# Side-chain chemistry at the interface of a minibinder and a fungal lectin

A site built largely from β-strands poses a mixed chemical problem. A binder must cover exposed aliphatic and aromatic side chains while accommodating the polar groups among them, which give up hydrogen bonds to water when buried. The target here, a lectin from Hydnum rufescens UP504, presents such a surface to a 79-residue minibinder that meets it with two helices and their connecting loop.

Target sequence: MSLPPPSTGIATSVAGIPDNGLTPTPPQTRLAFLSSADRDIAHLRPITIPEGTRINVAFNGGTWTKPDGTLLANIVPNVGGEQGYQDHTGILNMNIKYTVQFVEDNKWGYVQGKGVADGDGVTKLFITLESDSVAAKGLTGQTIYAPGHFQNELIVATNWVFVVST

Starting binder sequence: MSEKEKKYIQLRLELMYIFMEYPNEDGTHSLEEVFIPAKSGHKLLKIFEKYKDDPKKLDEEVEKLKAELRKELEEAQAQ

Co-folded model of the target and the binder:
Amino acid sequence: MSLPPPSTGIATSVAGIPDNGLTPTPPQTRLAFLSSADRDIAHLRPITIPEGTRINVAFNGGTWTKPDGTLLANIVPNVGGEQGYQDHTGILNMNIKYTVQFVEDNKWGYVQGKGVADGDGVTKLFITLESDSVAAKGLTGQTIYAPGHFQNELIVATNWVFVVST
Amino acid sequence: MSEKEKKYIQLRLELMYIFMEYPNEDGTHSLEEVFIPAKSGHKLLKIFEKYKDDPKKLDEEVEKLKAELRKELEEAQAQ
């Protein structure tokens, strides 16, 4: 363990020198990509128990698109999907797992997501990414917030994917 | 994927492009600012559901939404 060197101002807090120079700043975000997942909405595969309903929706494909409009990755069809749980409140407790392939180096990414979606299909999703792709640098090991939306008549679920930095 | 769904995805990309025009000095956005495009994305979905078969009205409503988004982002930067 190495200690950072003490600043010359830490020994005595005096008026005009803030000892709270370590006050946390609010989190910042960077928009990393738009995720568009093609859902198999014809087959929800529901499991209904007294406490609520589990859904099991496969992803038939999709894309990750960078802010400059270029393709970042493809969602691998039929490997993953959404296994969310809807309780009595109508809120979907999302549980998403799937695989992507990055176009830059053809390497894989494993995506896990948890969050909630309300009855209007507004999603508040946090994800993690595991990948050895060079294109995943800056995404792996990060807090990632992916607000999005889906709706009954479109097969796609879309999320704007932000890396949260602190 | 249908042509209408491709149009919808394109419109979401266009909102993303607008959001990217208003970064903070270091190229980031605050966590609070993330809710601005999320709200606009929800409005886009409602506009698209209502007008997907009326291209002229869809374009009119999307342009209104884009102007609203720009105004909101400009106001957020002024703080």

All structures are computed, and the effect of every swap is inferred from those predictions rather than measured. Each candidate is made from, and compared with, the current lead, the best design so far, which is initially the starting binder.

## The connecting loop and the contacts along the helices

The sequence containing H29S is predicted to bind the target more loosely. In the current lead, binder His29 lies in the connecting loop and hydrogen-bonds through its backbone to target Thr29. Serine has the same backbone groups, so the histidine side chain may help to hold the loop in shape, although the candidate has no reliable pose in which to check this.

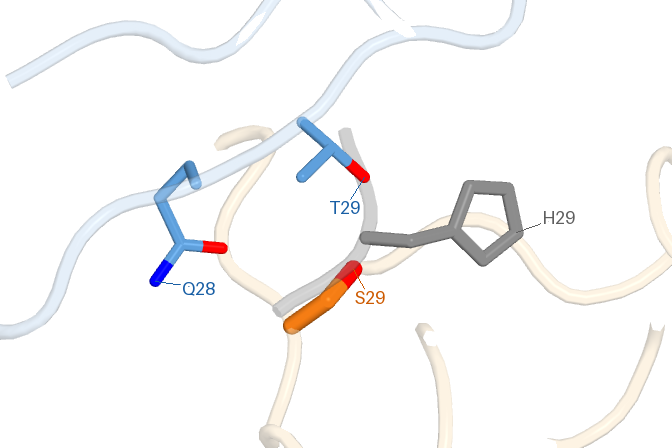
H29S laid onto the current lead's pose near target Gln28 and Thr29, with the old side chain gray, the new one orange and target residues blue. Throughout, dashed lines are the polar contacts of just the one model drawn; some don't hold up in repeat predictions, and the text doesn't count them.

With E5F and E49T, the binder is expected to grip the target worse. Binder Glu5, in the first helix, rests against target Ile155 and hydrogen-bonds to its backbone, while binder Glu49, in the second, lies against target Gln151. Phenylalanine cannot form that side-chain hydrogen bond, a plausible cost, but the new complex is uncertain and neither swap is isolated.

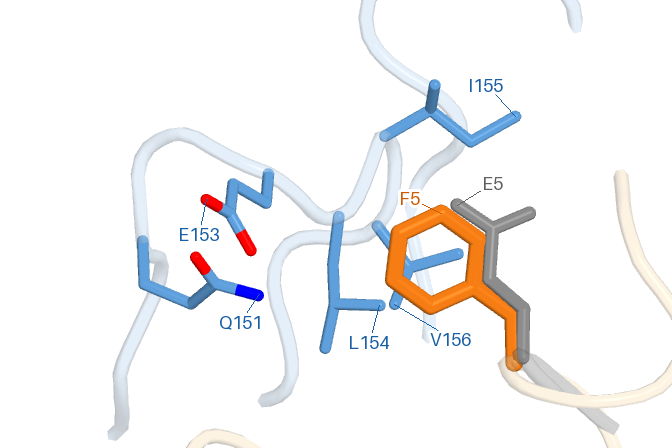
E5F superimposed on the current lead's pose, with target Gln151, Glu153, Leu154, Ile155 and Val156.

The computed outcome of H29L for engagement of the target is a loss. The candidate cannot be placed with confidence, leaving the fate of the backbone bonds to target Thr29 unknown. Since both a small polar residue and a larger nonpolar one fall short, something particular to histidine, perhaps its flat polar ring, appears to suit this loop.

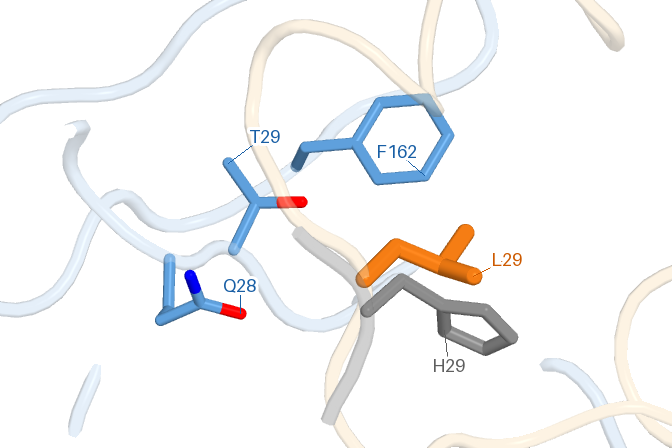
H29L beside target Gln28, Thr29 and Phe162.

From what the model says, the pairing of M1A and L13R likely diminishes binding. In the current lead, binder Met1 touches target Val156, and binder Leu13, in the first helix, meets target Leu34 and Thr65. Shortening one nonpolar side chain or replacing the other with a charged one could weaken this packing, but no dependable structure distinguishes the possibilities.

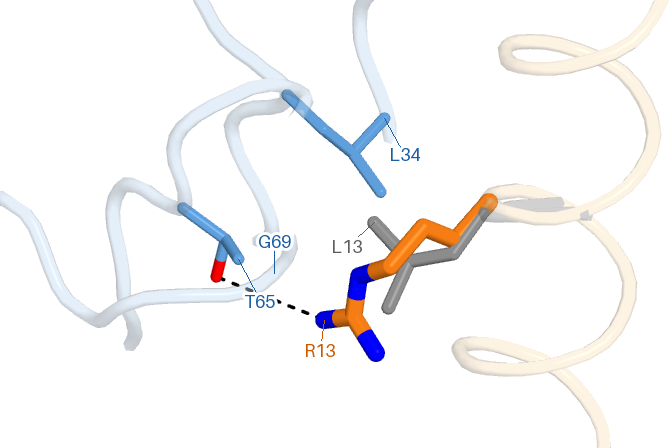
L13R with target Leu34, Thr65 and Gly69.

In this binder, Y8L together with F19M reduces predicted binding. Both swaps remove rings from the first helix, where Tyr8 lies against target Leu154 and Phe19 sits among target Leu31, Trp160 and Phe162. The replacements are hydrophobic but may lack the broad faces these contacts need. The pose is unresolved, and the starting binder remains the current lead.

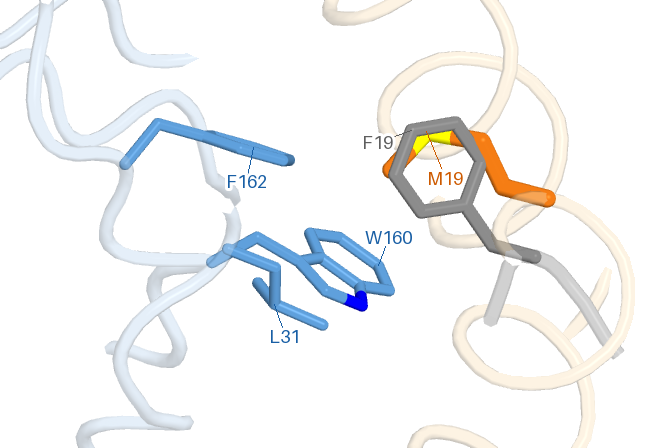
F19M among target Leu31, Trp160 and Phe162.

## The aromatic patch and its borders

The binder with Y17Q and V34M is predicted to outbind the current lead, and both swaps are carried forward. In the first helix, Tyr17 only grazes target Pro67 and Gly69, whereas Gln17 hydrogen-bonds to the backbone of Pro67. In the second, Met34 retains valine's contacts with target Tyr145 and Phe162 but not that with Thr29.

Elsewhere, binder Tyr8 and Arg12 gain packing against target Thr158 and Leu34, respectively, while binder Leu13 leaves target Leu34 and binder Leu31 leaves target Thr29. The benefit could come from the new hydrogen bond, from flexible methionine settling against aromatic rings, or from both.

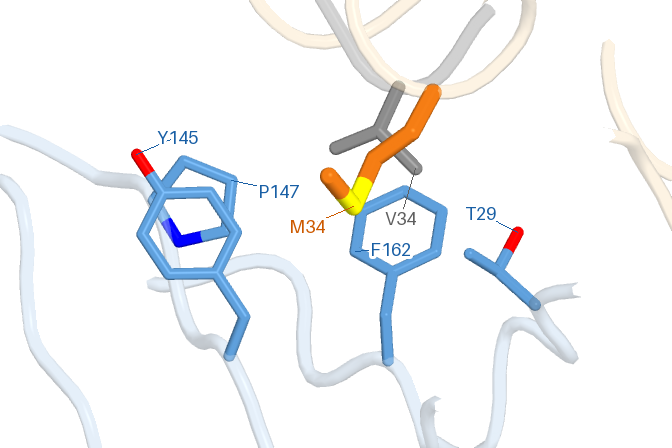
V34M with target Thr29, Tyr145, Pro147 and Phe162.

The sequence containing L13P and G41N binds far more loosely in the prediction. Binder Leu13 contacts target Thr65 in the current lead, and binder Gly41, in the second helix, just reaches target His149 and Trp160. Proline may distort the first helix, since it lacks a backbone hydrogen-bond donor, and asparagine may crowd the space above glycine. Without a trustworthy pose, both remain conjectures.

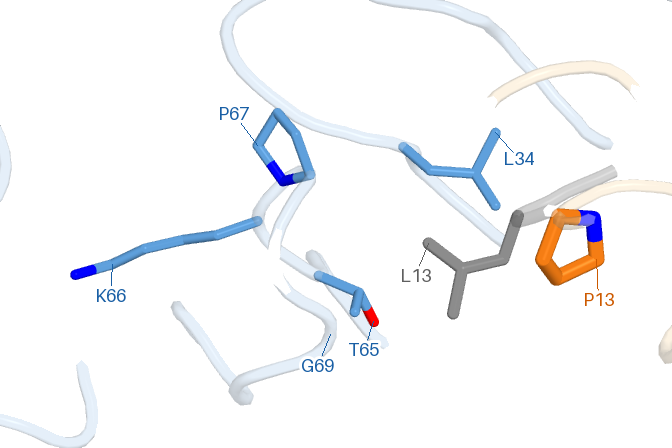
L13P near target Leu34, Thr65, Lys66 and Pro67.

With L45T, the modelled binder grips the target far worse. Binder Leu45 extends from the second helix to target His149 and Gln151. Threonine is shorter, more polar and less suited to a helix, so it probably sacrifices packing, helical stability or both. Its own contacts cannot be assigned reliably, but this lone swap marks the position as sensitive.

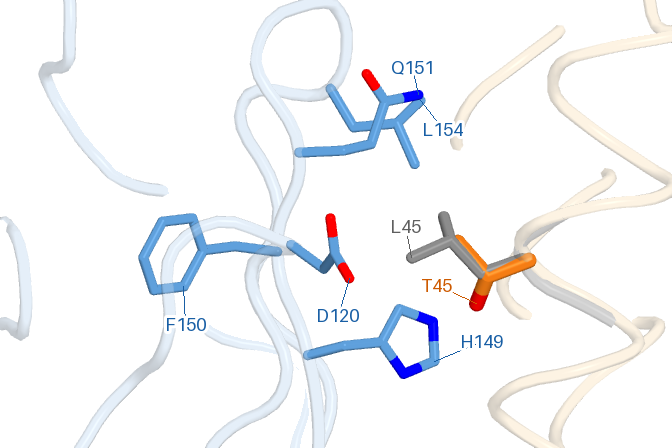
L45T laid onto the current lead's pose, with target Asp120, His149, Phe150, Gln151 and Leu154.

The expected outcome of L31V and G41Y for target engagement is a large loss. Binder Leu31, at the start of the second helix, meets target Pro27 through packing and a backbone hydrogen bond, an arrangement that β-branched valine might disturb. Tyrosine at binder position 41 may also be too bulky beside target His149 and Trp160. No settled pose emerges to support either explanation.

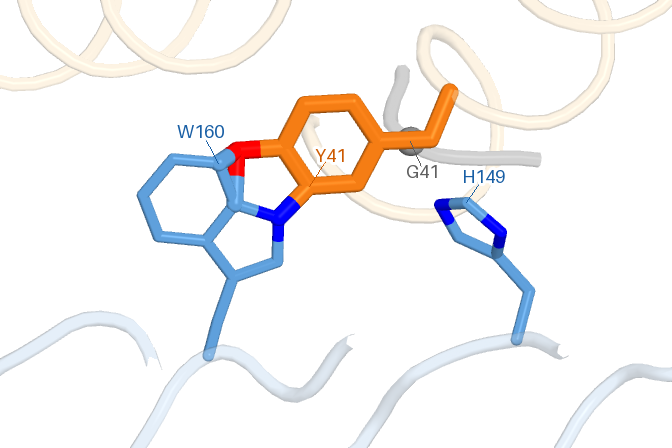
G41Y beside target His149 and Trp160.

## The strand face around target Trp160

According to the model, R12M likely enhances binding by a large margin, and this candidate becomes the current lead. Binder Arg12, in the first helix, lies against target Leu34, Thr158 and Trp160 and hydrogen-bonds to His149 and Thr158. Met12 keeps only the packing with Leu34 and Trp160.

Other binder groups take up the polar partners: Tyr8 bonds to target Thr158, and the Ala38 backbone to target His149. Binder His42 also gains a bond to the backbone of target Asp120, although the salt bridge from binder Lys52 to target Glu153 is lost. A reasonable inference is that burying arginine's charge among nonpolar neighbors costs more than its hydrogen bonds repay.

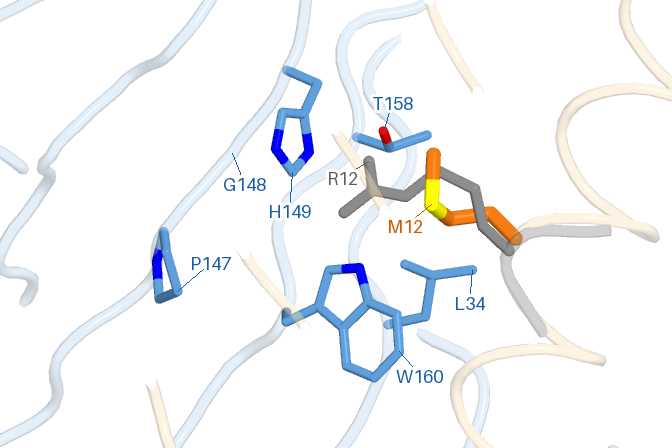
R12M surrounded by target Leu34, Pro147, His149, Thr158 and Trp160.

In this binder, F19H combined with T28E is predicted to reduce binding. Binder His19 still meets target Leu31 and Trp160 but loses phenylalanine's contact with Phe162, which binder Pro37 now touches. In the loop, binder Glu28 stays against target Gln28 without the hydrogen bond that threonine makes. Either a more polar ring in a hydrophobic cluster or the missing bond could account for the decline.

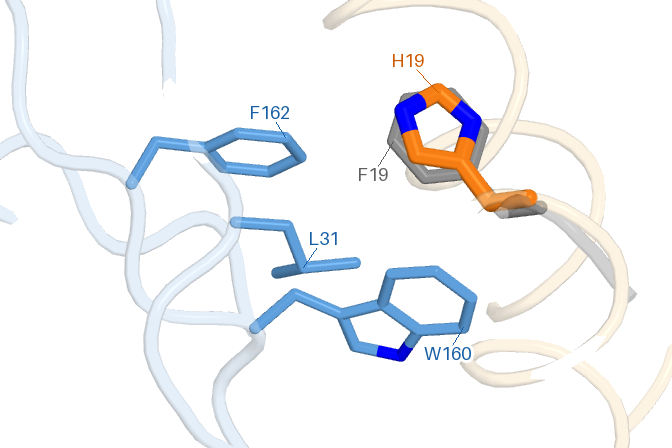
F19H with target Leu31, Trp160 and Phe162.

The binder with M12V and H29T falls far below the current lead in computed binding. Locally, little is lost: binder Val12 contacts target Leu34, Trp160 and now Thr158, and binder Thr29 preserves the backbone bonds to target Thr29. Farther away, the hydrogen bonds from binder Tyr8 to target Thr158 and from binder His42 to target Asp120 disappear, as does the packing of binder Ala38 against target Pro147. Added contacts from binder Leu13 and Pro37 apparently do not compensate. The loss cannot be assigned to valine alone, particularly since other replacements of His29 also fare poorly.

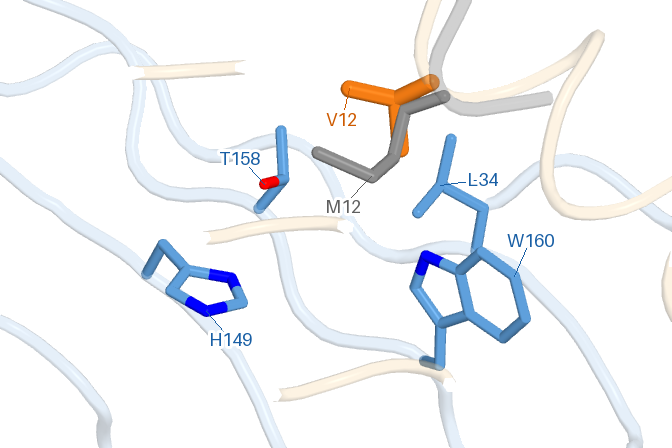
M12V with target Leu34, His149, Thr158 and Trp160.

## The polar rim at target Gln151

The sequence containing E49N is predicted to bind with essentially unchanged tightness. Binder Asn49 forms a hydrogen bond to target Gln151, where glutamate simply rests against it. A bond at the rim may do little more than replace one to water, which would explain the even exchange. The current lead keeps Glu49.

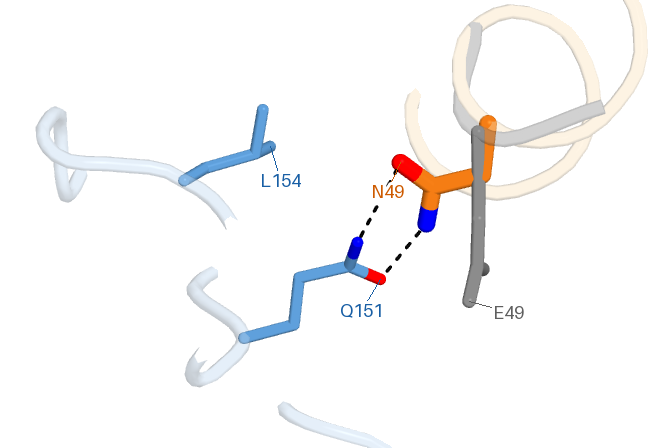
E49N near target Gln151 and Leu154.

With E49D, the binder is expected to grip the target about the same, and the swap is not retained. Binder Asp49 gives up the contact with target Gln151 and brings its negative charge near target Glu153. Solvent may screen the repulsion. Together, the two replacements suggest that position 49 contributes little.

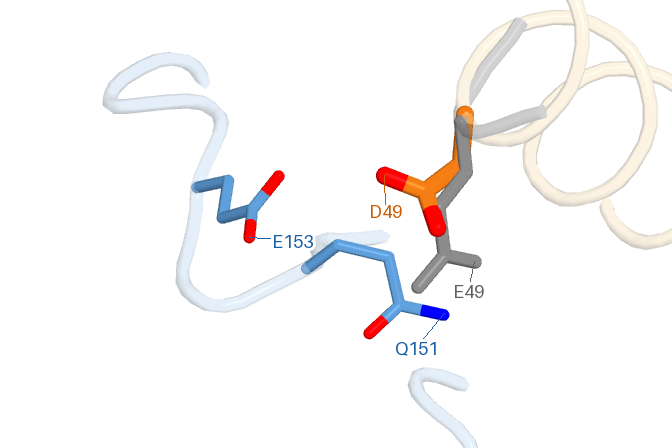
E49D near target Gln151 and Glu153.

## The second helix and the loop before it

The predicted outcome of P37L for engagement of the target is a large improvement, making this candidate the current lead. Both proline and leucine at binder position 37 lie against target Trp160. Elsewhere, binder Leu13 regains target Leu34, the backbone of binder Asp26 bonds to target Arg30, and binder Thr28 meets target Thr29. In exchange, binder Met16 leaves target Phe33, and binder Gln17 and Ala38 lose their hydrogen bonds to target Pro67 and His149.

These mixed changes do not explain so large a gain. Position 37 lies within the second helix, so leucine plausibly allows a more regular backbone while offering the tryptophan a larger nonpolar surface.

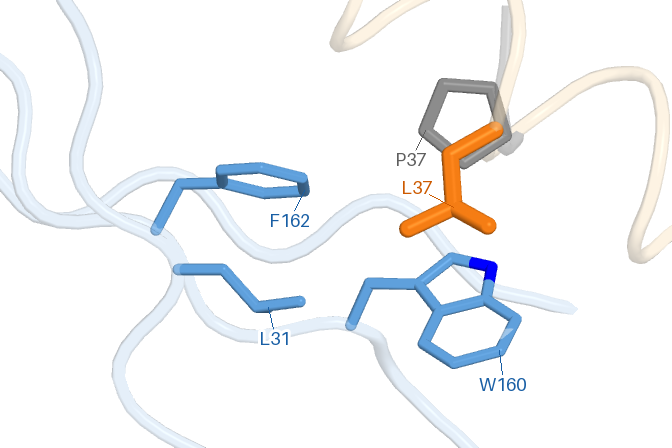
P37L with target Leu31, Trp160 and Phe162.

From what the model says, S30Q likely has no appreciable effect on binding, so the current lead keeps serine. Binder Ser30 only brushes target Gln28 and Thr29 from the loop, and glutamine adds an equally marginal approach to target Pro27. The longer side chain appears to find no useful partner.

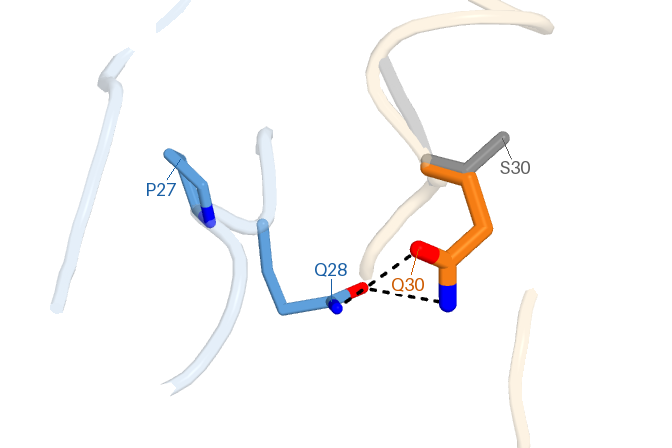
S30Q beside target Pro27 and Gln28.

## The interface as a whole

The best design of the series carries R12M, Y17Q, V34M and P37L. Its predicted binding is far better than that of the starting binder, and its interface is modelled with confidence.

Final binder sequence: MSEKEKKYIQLMLELMQIFMEYPNEDGTHSLEEMFILAKSGHKLLKIFEKYKDDPKKLDEEVEKLKAELRKELEEAQAQ

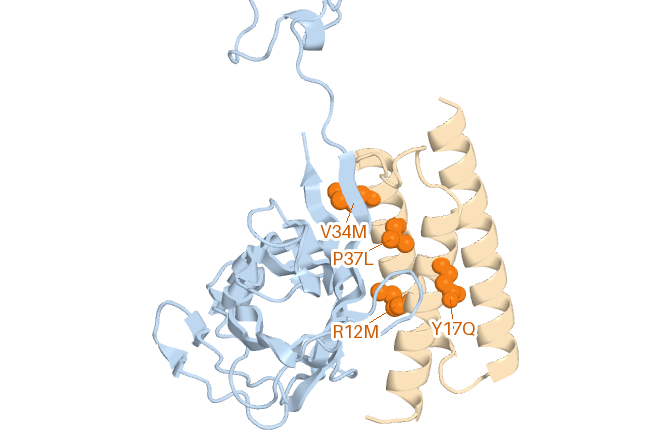
The whole final complex, with the target pale blue, the binder pale orange and the side chains that differ from the start as orange spheres.

The predictions favor a binder that covers target Trp160 and its neighbors Leu31, Leu34 and Phe162 with uncharged, hydrophobic side chains suited to helices. The clearest evidence is for methionine at binder position 12 and leucine at 37, along with leucine at 45 against target His149 and Gln151. Binder Leu13, Leu15, Met16, Phe19, Met20 and Met34 complete the nonpolar surface, although their individual contributions are not isolated. Gln17 enters only alongside Met34, and its hydrogen bond does not persist.

Around this core, the favored design places hydrogen bonds from binder Glu5 to the backbone of target Ile155, from binder Tyr8 to target Thr158, and from binder Thr28 to target Gln28. It keeps histidine at binder position 29, where the two backbones pair. Binder positions 30 and 49 tolerate the polar alternatives tried.

The predictions disfavor arginine at binder position 12, proline at 37, threonine at 45, and serine or leucine at 29. Less directly, the paired swaps caution against charge or proline at 13, removing Phe19, and adding bulk at Gly41.